Mutations in a minibinder against a zinc finger CGNR domain-containing protein

Target, a zinc finger CGNR domain-containing protein from Actinomycetes: MVDPLALRLANTLRATSSGLTDSFATRESTRDWLRDNVPQLSTHMNVEDYLPSEADRIALVDLRQNVRAVFAEYVSPQPPSSADAAVLPPFPEALAGINAATAPTQRLLGWGKSGPRTVERLLTADELDTVMAGLADSAIEFFTGPVAAQIRTCPAPRCVRYFLKAHPRQEWCSVACGNRARAARHYAQHRDD

Starting binder: MSLDEHVELVKSAIDAFDEYMRRNGEEELFIVIKIGDTIYTIELRLEPDGRTYFVRARKIYRDEDGTLIIETADFRVRPRR

Predicted structure:
């Protein structure tokens, strides 16, 4: 079961029992995430050979924050995760950053025996540009597509995830977050007893 | 193989994918196939009607100039049950 790439990008920030972790915390963890999540890079760009520079890592963190800012705007008035609220870029800047990242991509209408198709040409040899364009394109497709309306912020204490609400009764991104939220409510209700 | 051939192979295999997904209680499937330097992907999502699959089939390769090309065909198909 694979979440949309834009959602997987947004959720590179994760809450664990020991605190907040970031898949982009180091150059190496960033490379590992790209290898696992951007298959066109792992086979054609020799992602095994691409270790993002520190500047590349920072640019990818910035794109992730732009995408998280768009998630936050999309789910408004649901508040953003408390981990994000102070550090998200303004929405217009986030849009501009996502759109700027698509610049190397040329999109064409193709036509084959089976009918029309999309042909995307990446007009750059630069690895960072390629990764950024792919991630930004996935965000644009996600937010303009039919499943974006299912996105919610997980309300569990300290959770930072966005998730697709698969059915009307789903309130949390995971069973674990639901358990934490119920435990927190129980403690608060019995604190004064 | 061409994107057209990839699409036709996916259509010819849809009954098997449907059986696999129903057996495992899955509504989405993503498959990556690497053949030489070319990647083919299949994304299957069961639509709310419980019978129709949305399919995104992709071919990812480099052309003779070294440019990365991504061809995408989206279509819908219903398995025979």
């Amino acid at each position: 079961m694979v979440d949309p790439l834009a959602l997987r990008l947004a959720n590179t920030l994760r809450a664990t029992s020991s605190g907040l972790t970031d898949s982009f915390a180091t150059r190496e963890s960033t490379r590992d995430w790209l290898r696992d999540n951007v298959p066109q890079l792992s086979t054609h760009m020799n992602v095994e050979d691409y270790l993002p520079s520190e500047a590349d890592r920072i640019a990818l963190v910035d794109l992730r924050q732009n995408v998280r800012a768009v998630f936050a705007e999309y789910v408004s008035p649901q508040p953003p995760s408390s981990a994000d609220a102070a550090v998200l870029p303004p929405f217009p800047e986030a849009l501009a950053g996502i759109n700027a990242a698509t610049a190397p991509t040329q999109r064409l209408l193709g036509w084959g025996k089976s009918g029309p198709r999309t042909v995307e040409r990446l007009l750059t040899a630069d690895e960072l540009d390629t990764v950024m364009a792919g991630l930004a394109d996935s965000a644009i497709e996600f937010f303009t597509g039919p499943v974006a309306a299912q996105i919610r912020t997980c309300p569990a204490p300290r959770c930072v995830r966005y998730f697709l609400k698969a059915h009307p009764r789903q309130e949390w991104c995971s069973v674990a977050c639901g358990n934490r939220a119920r435990a927190a409510r129980h403690y608060a209700q019995h604190r004064d007893d | 193989m061409s994107l057209d051939e990839h699409v036709e192979l996916v259509k010819s295999a849809i009954d098997a994918f449907d059986e696999y997904m129903r057996r495992n209680g899955e509504e989405e499937l993503f498959i990556v196939i690497k053949i030489g330097d070319t990647i083919y992907t299949i994304e299957l999502r069961l639509e709310p009607d419980g019978r129709t699959y949305f399919v995104r089939a992709r071919k990812i390769y480099r052309d003779e100039d070294g440019t990365l090309i991504i061809e995408t065909a989206d279509f819908r198909v219903r398995p025979r049950r």

All structures and binding effects described here were computed, and none was measured.

1. L68F was predicted to leave binding about unchanged, so the starting binder remained the template, the best design so far. On the binder's fourth strand, phenylalanine exchanged leucine's contact with target H44 for L41 and M45, while keeping both the packing and the backbone hydrogen bond with L122.

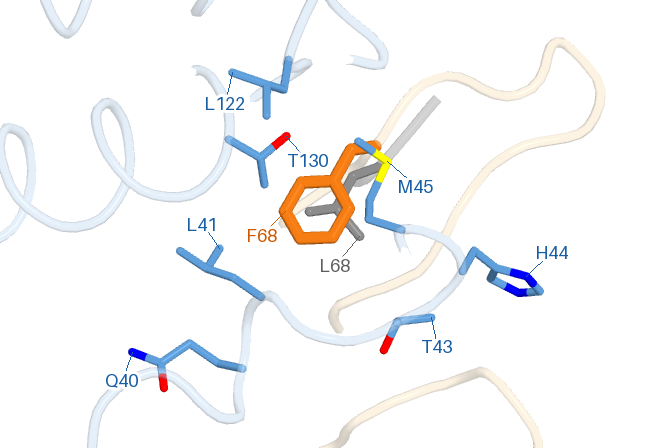
L68F near target L41, H44, M45 and L122, with the old side chain gray, the new one orange and target residues blue. Only one of the repeated predictions is pictured each time, with dashes for its possible hydrogen bonds; the description keeps to bonds found in a majority of the models.

2. D4G was expected to give a weaker binder. In the binder's helix, aspartate had nestled against target G112 and K113, hydrogen-bonded to the K113 backbone and to S114, and formed a salt bridge with R117. Glycine surrendered this network, and a new bridge from binder E71 to R117 apparently could not compensate.

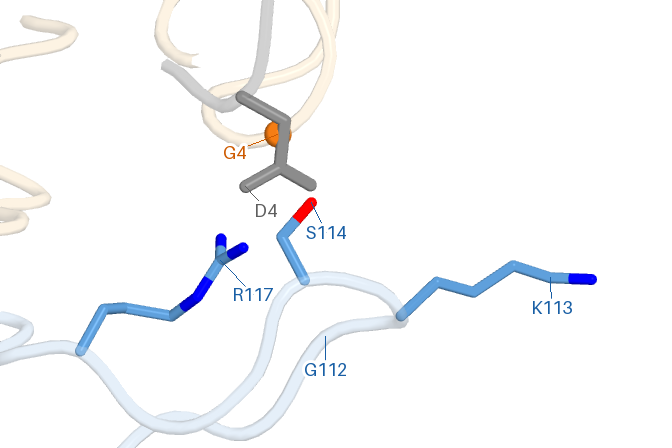
D4G beside target G112, K113, S114 and R117.

3. D37E, I39D, Y61F and R62M together made the candidate far less likely to bind, by the model. It had no reliable placement on the target. Putting a charge where binder I39 had lain against target T43 and H44 may have hurt, but that mutation was not isolated.

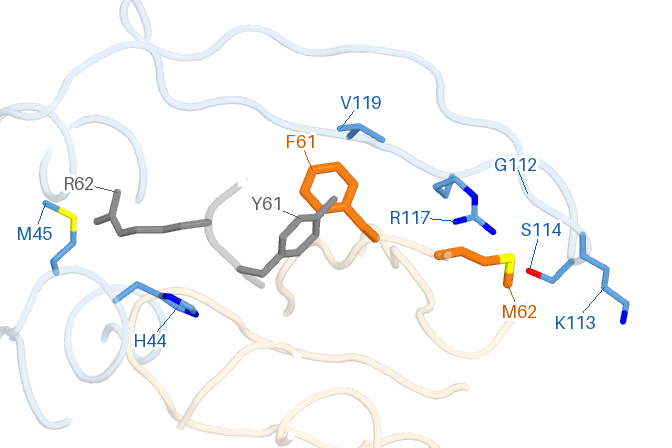
Y61F and R62M overlaid on the earlier pose, with target H44 and M45.

4. L3W, E28V, T38L and E71L were predicted to diminish binding sharply. W3 still met target R117, V28 shifted from target M1 to V2, and L71 settled against R117 and V119. Binder D4 lost its links to G112, the K113 backbone and R117, suggesting that the added hydrophobic bulk disturbed its polar network.

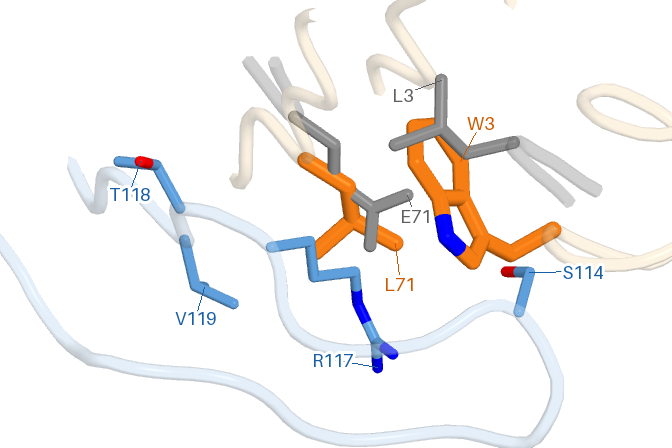
E71L and L3W near target S114, R117, T118 and V119.

5. F30E was expected to give a stronger binder and became the template. On the first strand, phenylalanine had made no lasting contact with the target, and glutamate only grazed target Q40. The contacts did not explain the gain.

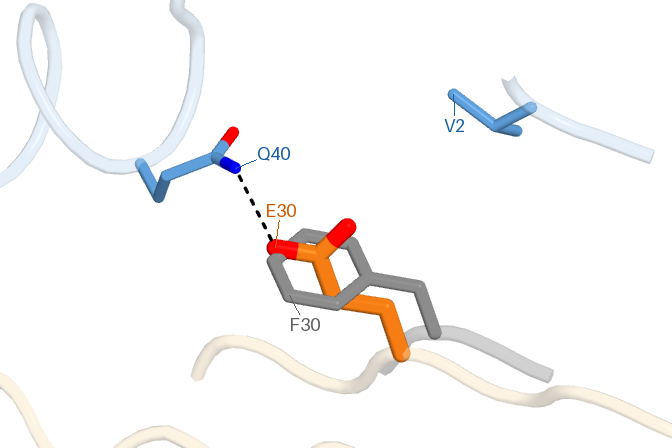
F30E with target V2 and Q40.

6. I60K was predicted to diminish binding. On the third strand, isoleucine had rested against target H44, whereas lysine leaned on T43. A branched hydrocarbon probably suited this helical surface better than a flexible, charged chain, even though binder R58 gained a salt bridge to target E141.

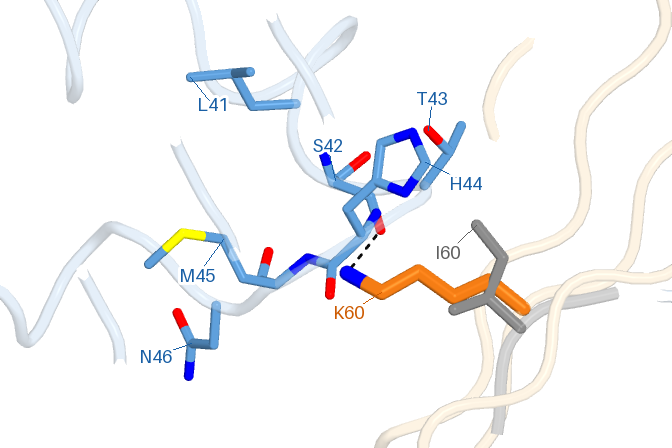
I60K beside target T43 and H44.

7. D4F left the candidate much less likely to bind, by the model, and its position on the target became uncertain. An aromatic ring could replace neither aspartate's hydrogen bonds to target K113 and S114 nor its charge pairing with R117, and may also have crowded the loop.

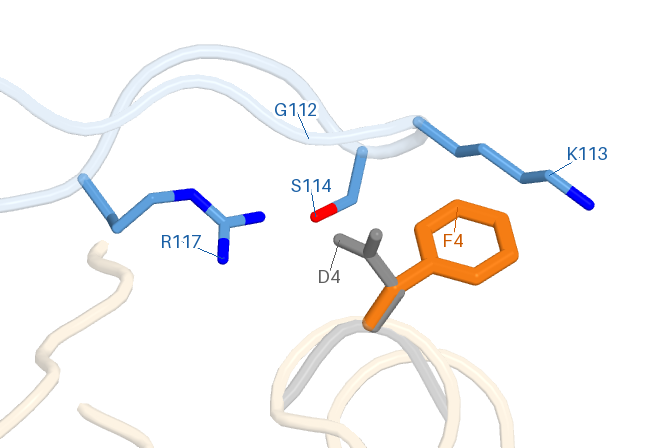
D4F overlaid on the earlier pose, with target G112, K113, S114 and R117.

8. D4Y, K34Q, E71T and T72N were expected to give a far weaker binder. No dependable pose emerged. Replacing the helix aspartate with a ring was a plausible cause, given D4F, although the other mutations may have contributed.

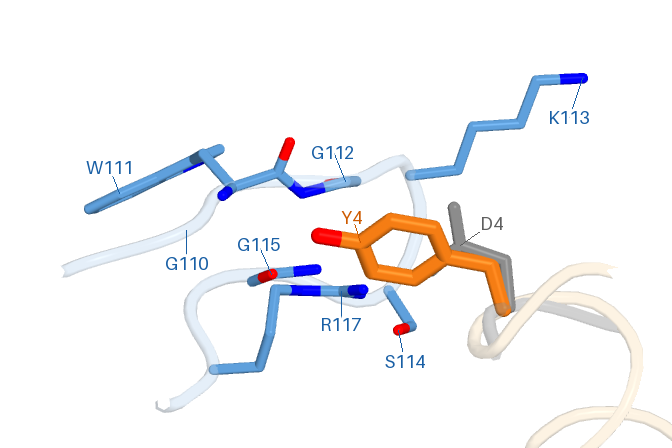
D4Y overlaid on the earlier pose, with target G112, K113, S114 and R117.

9. K34R, R56Q, L68F and A73G were predicted to diminish binding greatly. Q56 gave up arginine's salt bridge to target E141, and binder D4 lost its hydrogen bond to target S114. F68 added contact with target S42. Since L68F alone had been neutral on the earlier template, the lost polar interactions seemed the likelier cause.

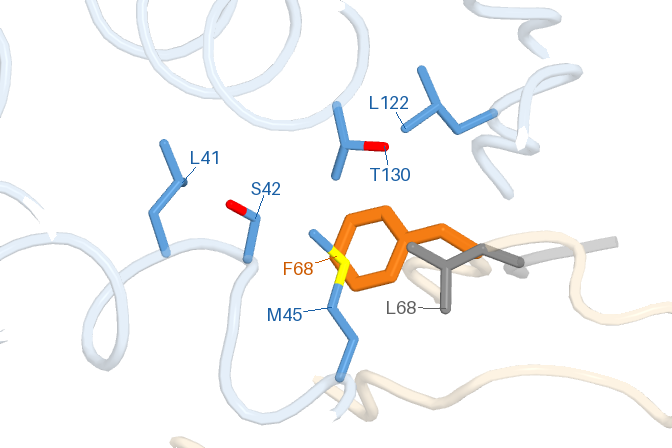
L68F among target S42, M45 and L122.

10. H6L, E26L, I39L and T67V left the candidate about as likely to bind, by the model, and were not kept. L39 touched target P39 and T43 instead of T43 and H44, V67 preserved the contact with R121, and positions 6 and 26 stayed off the interface. Binder V7 reached target S114 and binder E71 paired with R117, without net benefit.

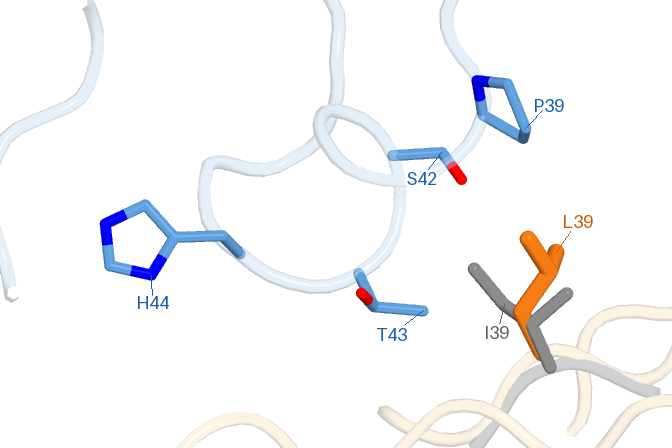
I39L beside target P39, T43 and H44.

11. D4E was expected to give a weaker binder. Glutamate retained the contact with target G112 and the salt bridge to R117, but lost the hydrogen bonds to K113 and S114. Charge alone therefore seemed insufficient, with the extra methylene probably carrying the carboxylate out of register with the loop.

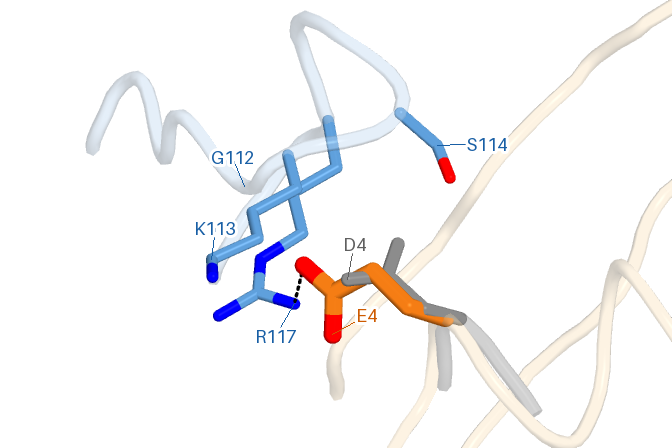
D4E beside target G112, K113, S114 and R117.

12. D4R, E30L, K34M and A73P made binding far less likely, by the model, which could not place the candidate with confidence. Arginine at binder position 4 could have repelled target R117, and proline could have distorted the fourth strand, but these effects were not separated.

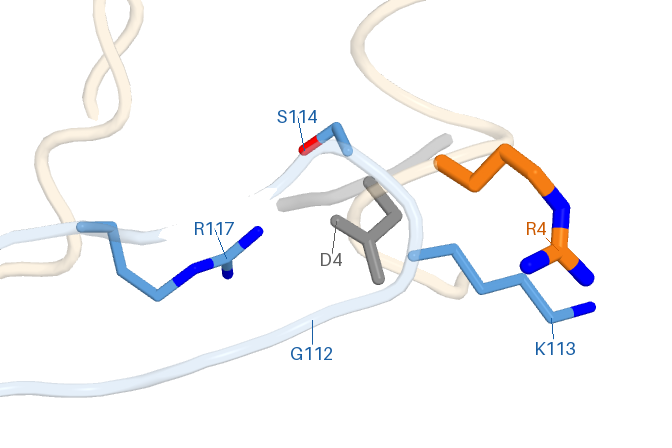
D4R overlaid on the earlier pose, with target G112, K113, S114 and R117.

13. T72S had little predicted effect on binding, and the template stood. Serine kept the fourth strand's hydrogen bond to target T118. That bond joined backbone to backbone, which probably explained why threonine's methyl group was dispensable.

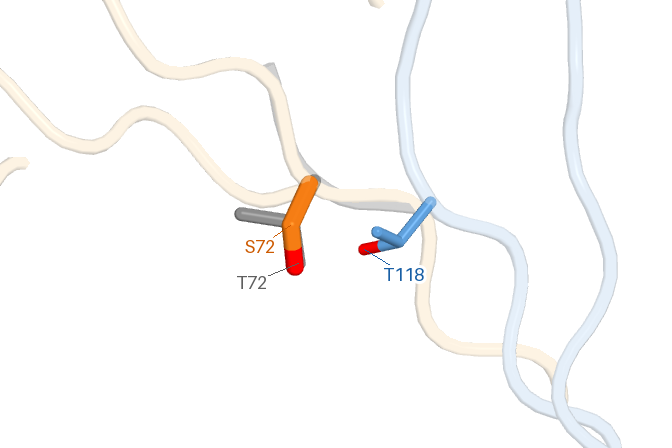
T72S opposite target T118.

14. D4E, E28I, I39V and I70A were predicted to diminish binding. E4 held the target's K113 backbone and R117 but again missed S114. The smaller V39 lost target H44, I28 only brushed M1, and A70 preserved the backbone bond to E120. The decline resembled that of D4E alone.

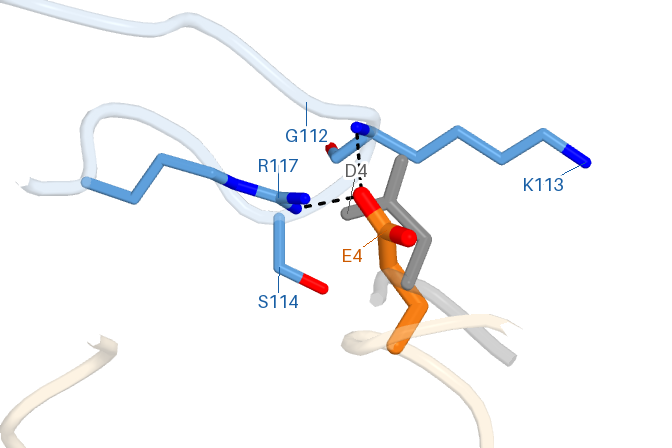
D4E with target G112, K113, S114 and R117.

15. V32R, I39L, T41L and L44F were expected to give a stronger binder, and this candidate became the template. On the second strand, L39 traded target H44 for P39 while keeping T43, and L41 met P39 where threonine had made no steady contact. R32 skimmed P39 and F44 stayed off the interface, while binder E28 and L68 gained contact with target M1 and Q40, respectively. Leucines covering the nonpolar proline ring offered a plausible explanation, though no mutation was isolated and I39L had also appeared in a neutral candidate.

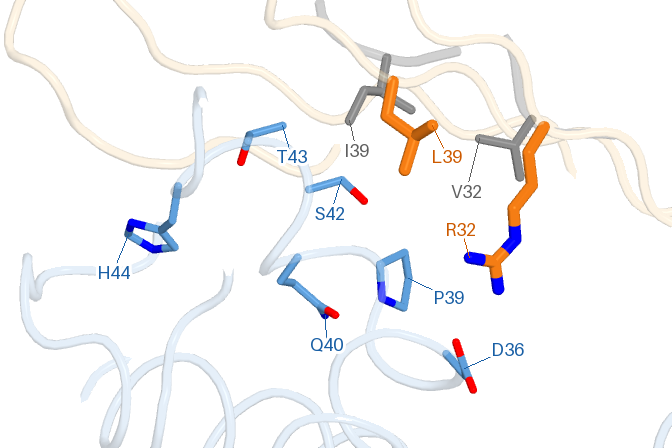
I39L and V32R near target P39, Q40, T43 and H44.

16. E30W, L41I, T67Q and E71S were expected to give a much weaker binder. W30 reached target P39, and Q67 added a hydrogen bond to R121 and contact with L123. However, I41 lost leucine's hold on P39, and binder L68 left target Q40. Disrupted packing on this helix may have outweighed the additions.

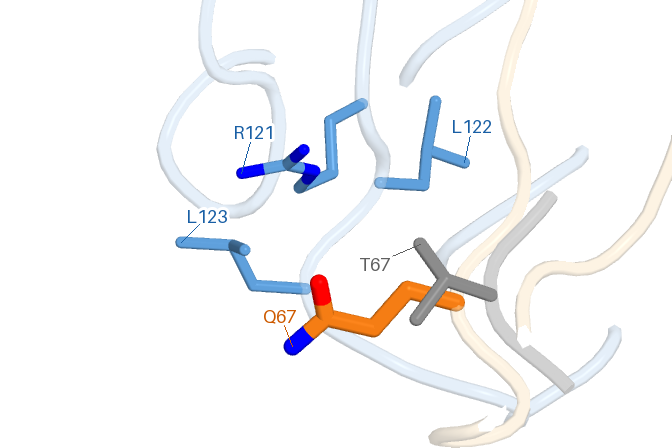
T67Q beside target R121, L122 and L123.

17. V7L, L39V, L68I and I70L made the candidate less likely to bind, by the model. L7 drew away from target S114, V39 lost P39, and positions 68 and 70 both lost Q40 while keeping their backbone bonds. Side-chain shape apparently mattered even among similar hydrocarbons, and new bonds from binder R58 to target E141 and from binder R62 to the H44 backbone did not rescue the candidate.

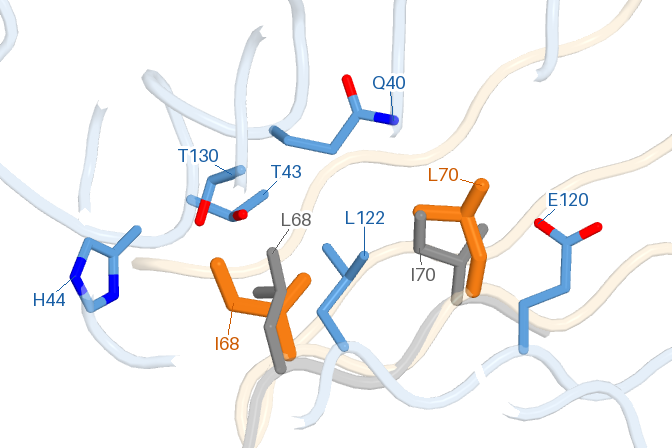
L68I and I70L near target Q40, H44, E120 and L122.

18. L41H, R45N, R56Q and R62N were predicted to diminish binding severely. H41 lost target P39, Q56 reduced the E141 salt bridge to a hydrogen bond, and N62 scarcely reached H44, against which arginine had rested. Position 45 stayed off the interface, and binder L68 lost target Q40. Any of these losses could have contributed.

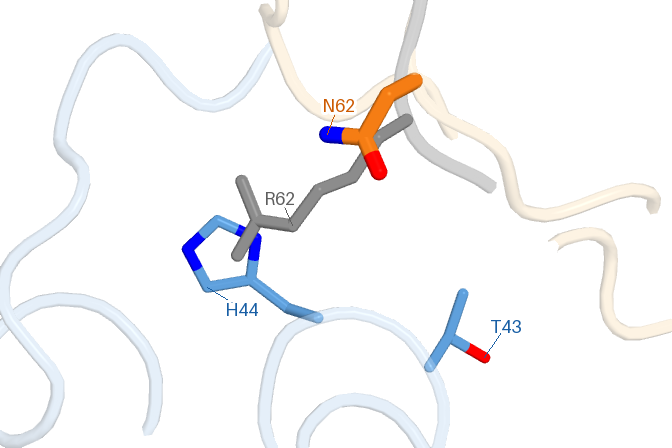
R62N beside target T43 and H44.

The best design was candidate 15, which carried F30E, V32R, I39L, T41L and L44F. It had a confidently modelled interface and was expected to be a far stronger binder than the starting design.

Final binder: MSLDEHVELVKSAIDAFDEYMRRNGEEELEIRIKIGDTLYLIEFRLEPDGRTYFVRARKIYRDEDGTLIIETADFRVRPRR

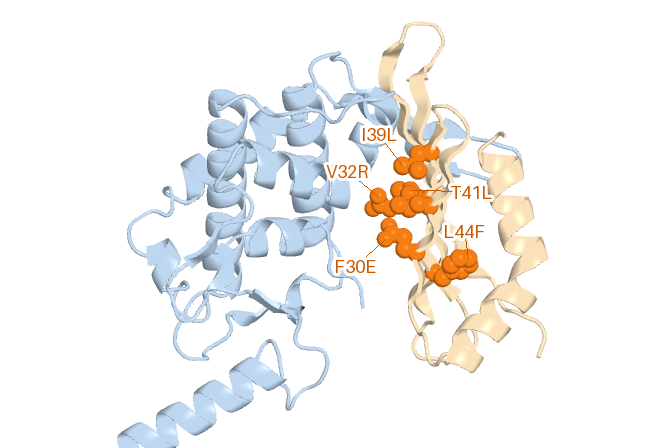
The final complex, with the target pale blue, the binder pale orange and side chains differing from the start as orange spheres.

The predictions favored aspartate at binder position 4 most clearly, probably because its short acidic side chain could engage both the target's G112–S114 loop and R117. Glycine, glutamate and phenylalanine each fared worse, as did combinations containing tyrosine or arginine. Binder positions 68, 70 and 72 paired through the backbone with target L122, E120 and T118, and single substitutions were tolerated at 68 and 72.

Around target P39, Q40 and T43, the predictions favored fitted aliphatic side chains: isoleucine over lysine at binder position 60 and, on evidence from combined mutations only, leucine at 39, 41 and 68 and isoleucine at 70. They also preferred glutamate to phenylalanine at position 30, and both candidates that removed binder R56 from opposite target E141 fared badly. The changes to avoid were those that gained new contacts at the expense of the D4 network or the packing around P39 and Q40.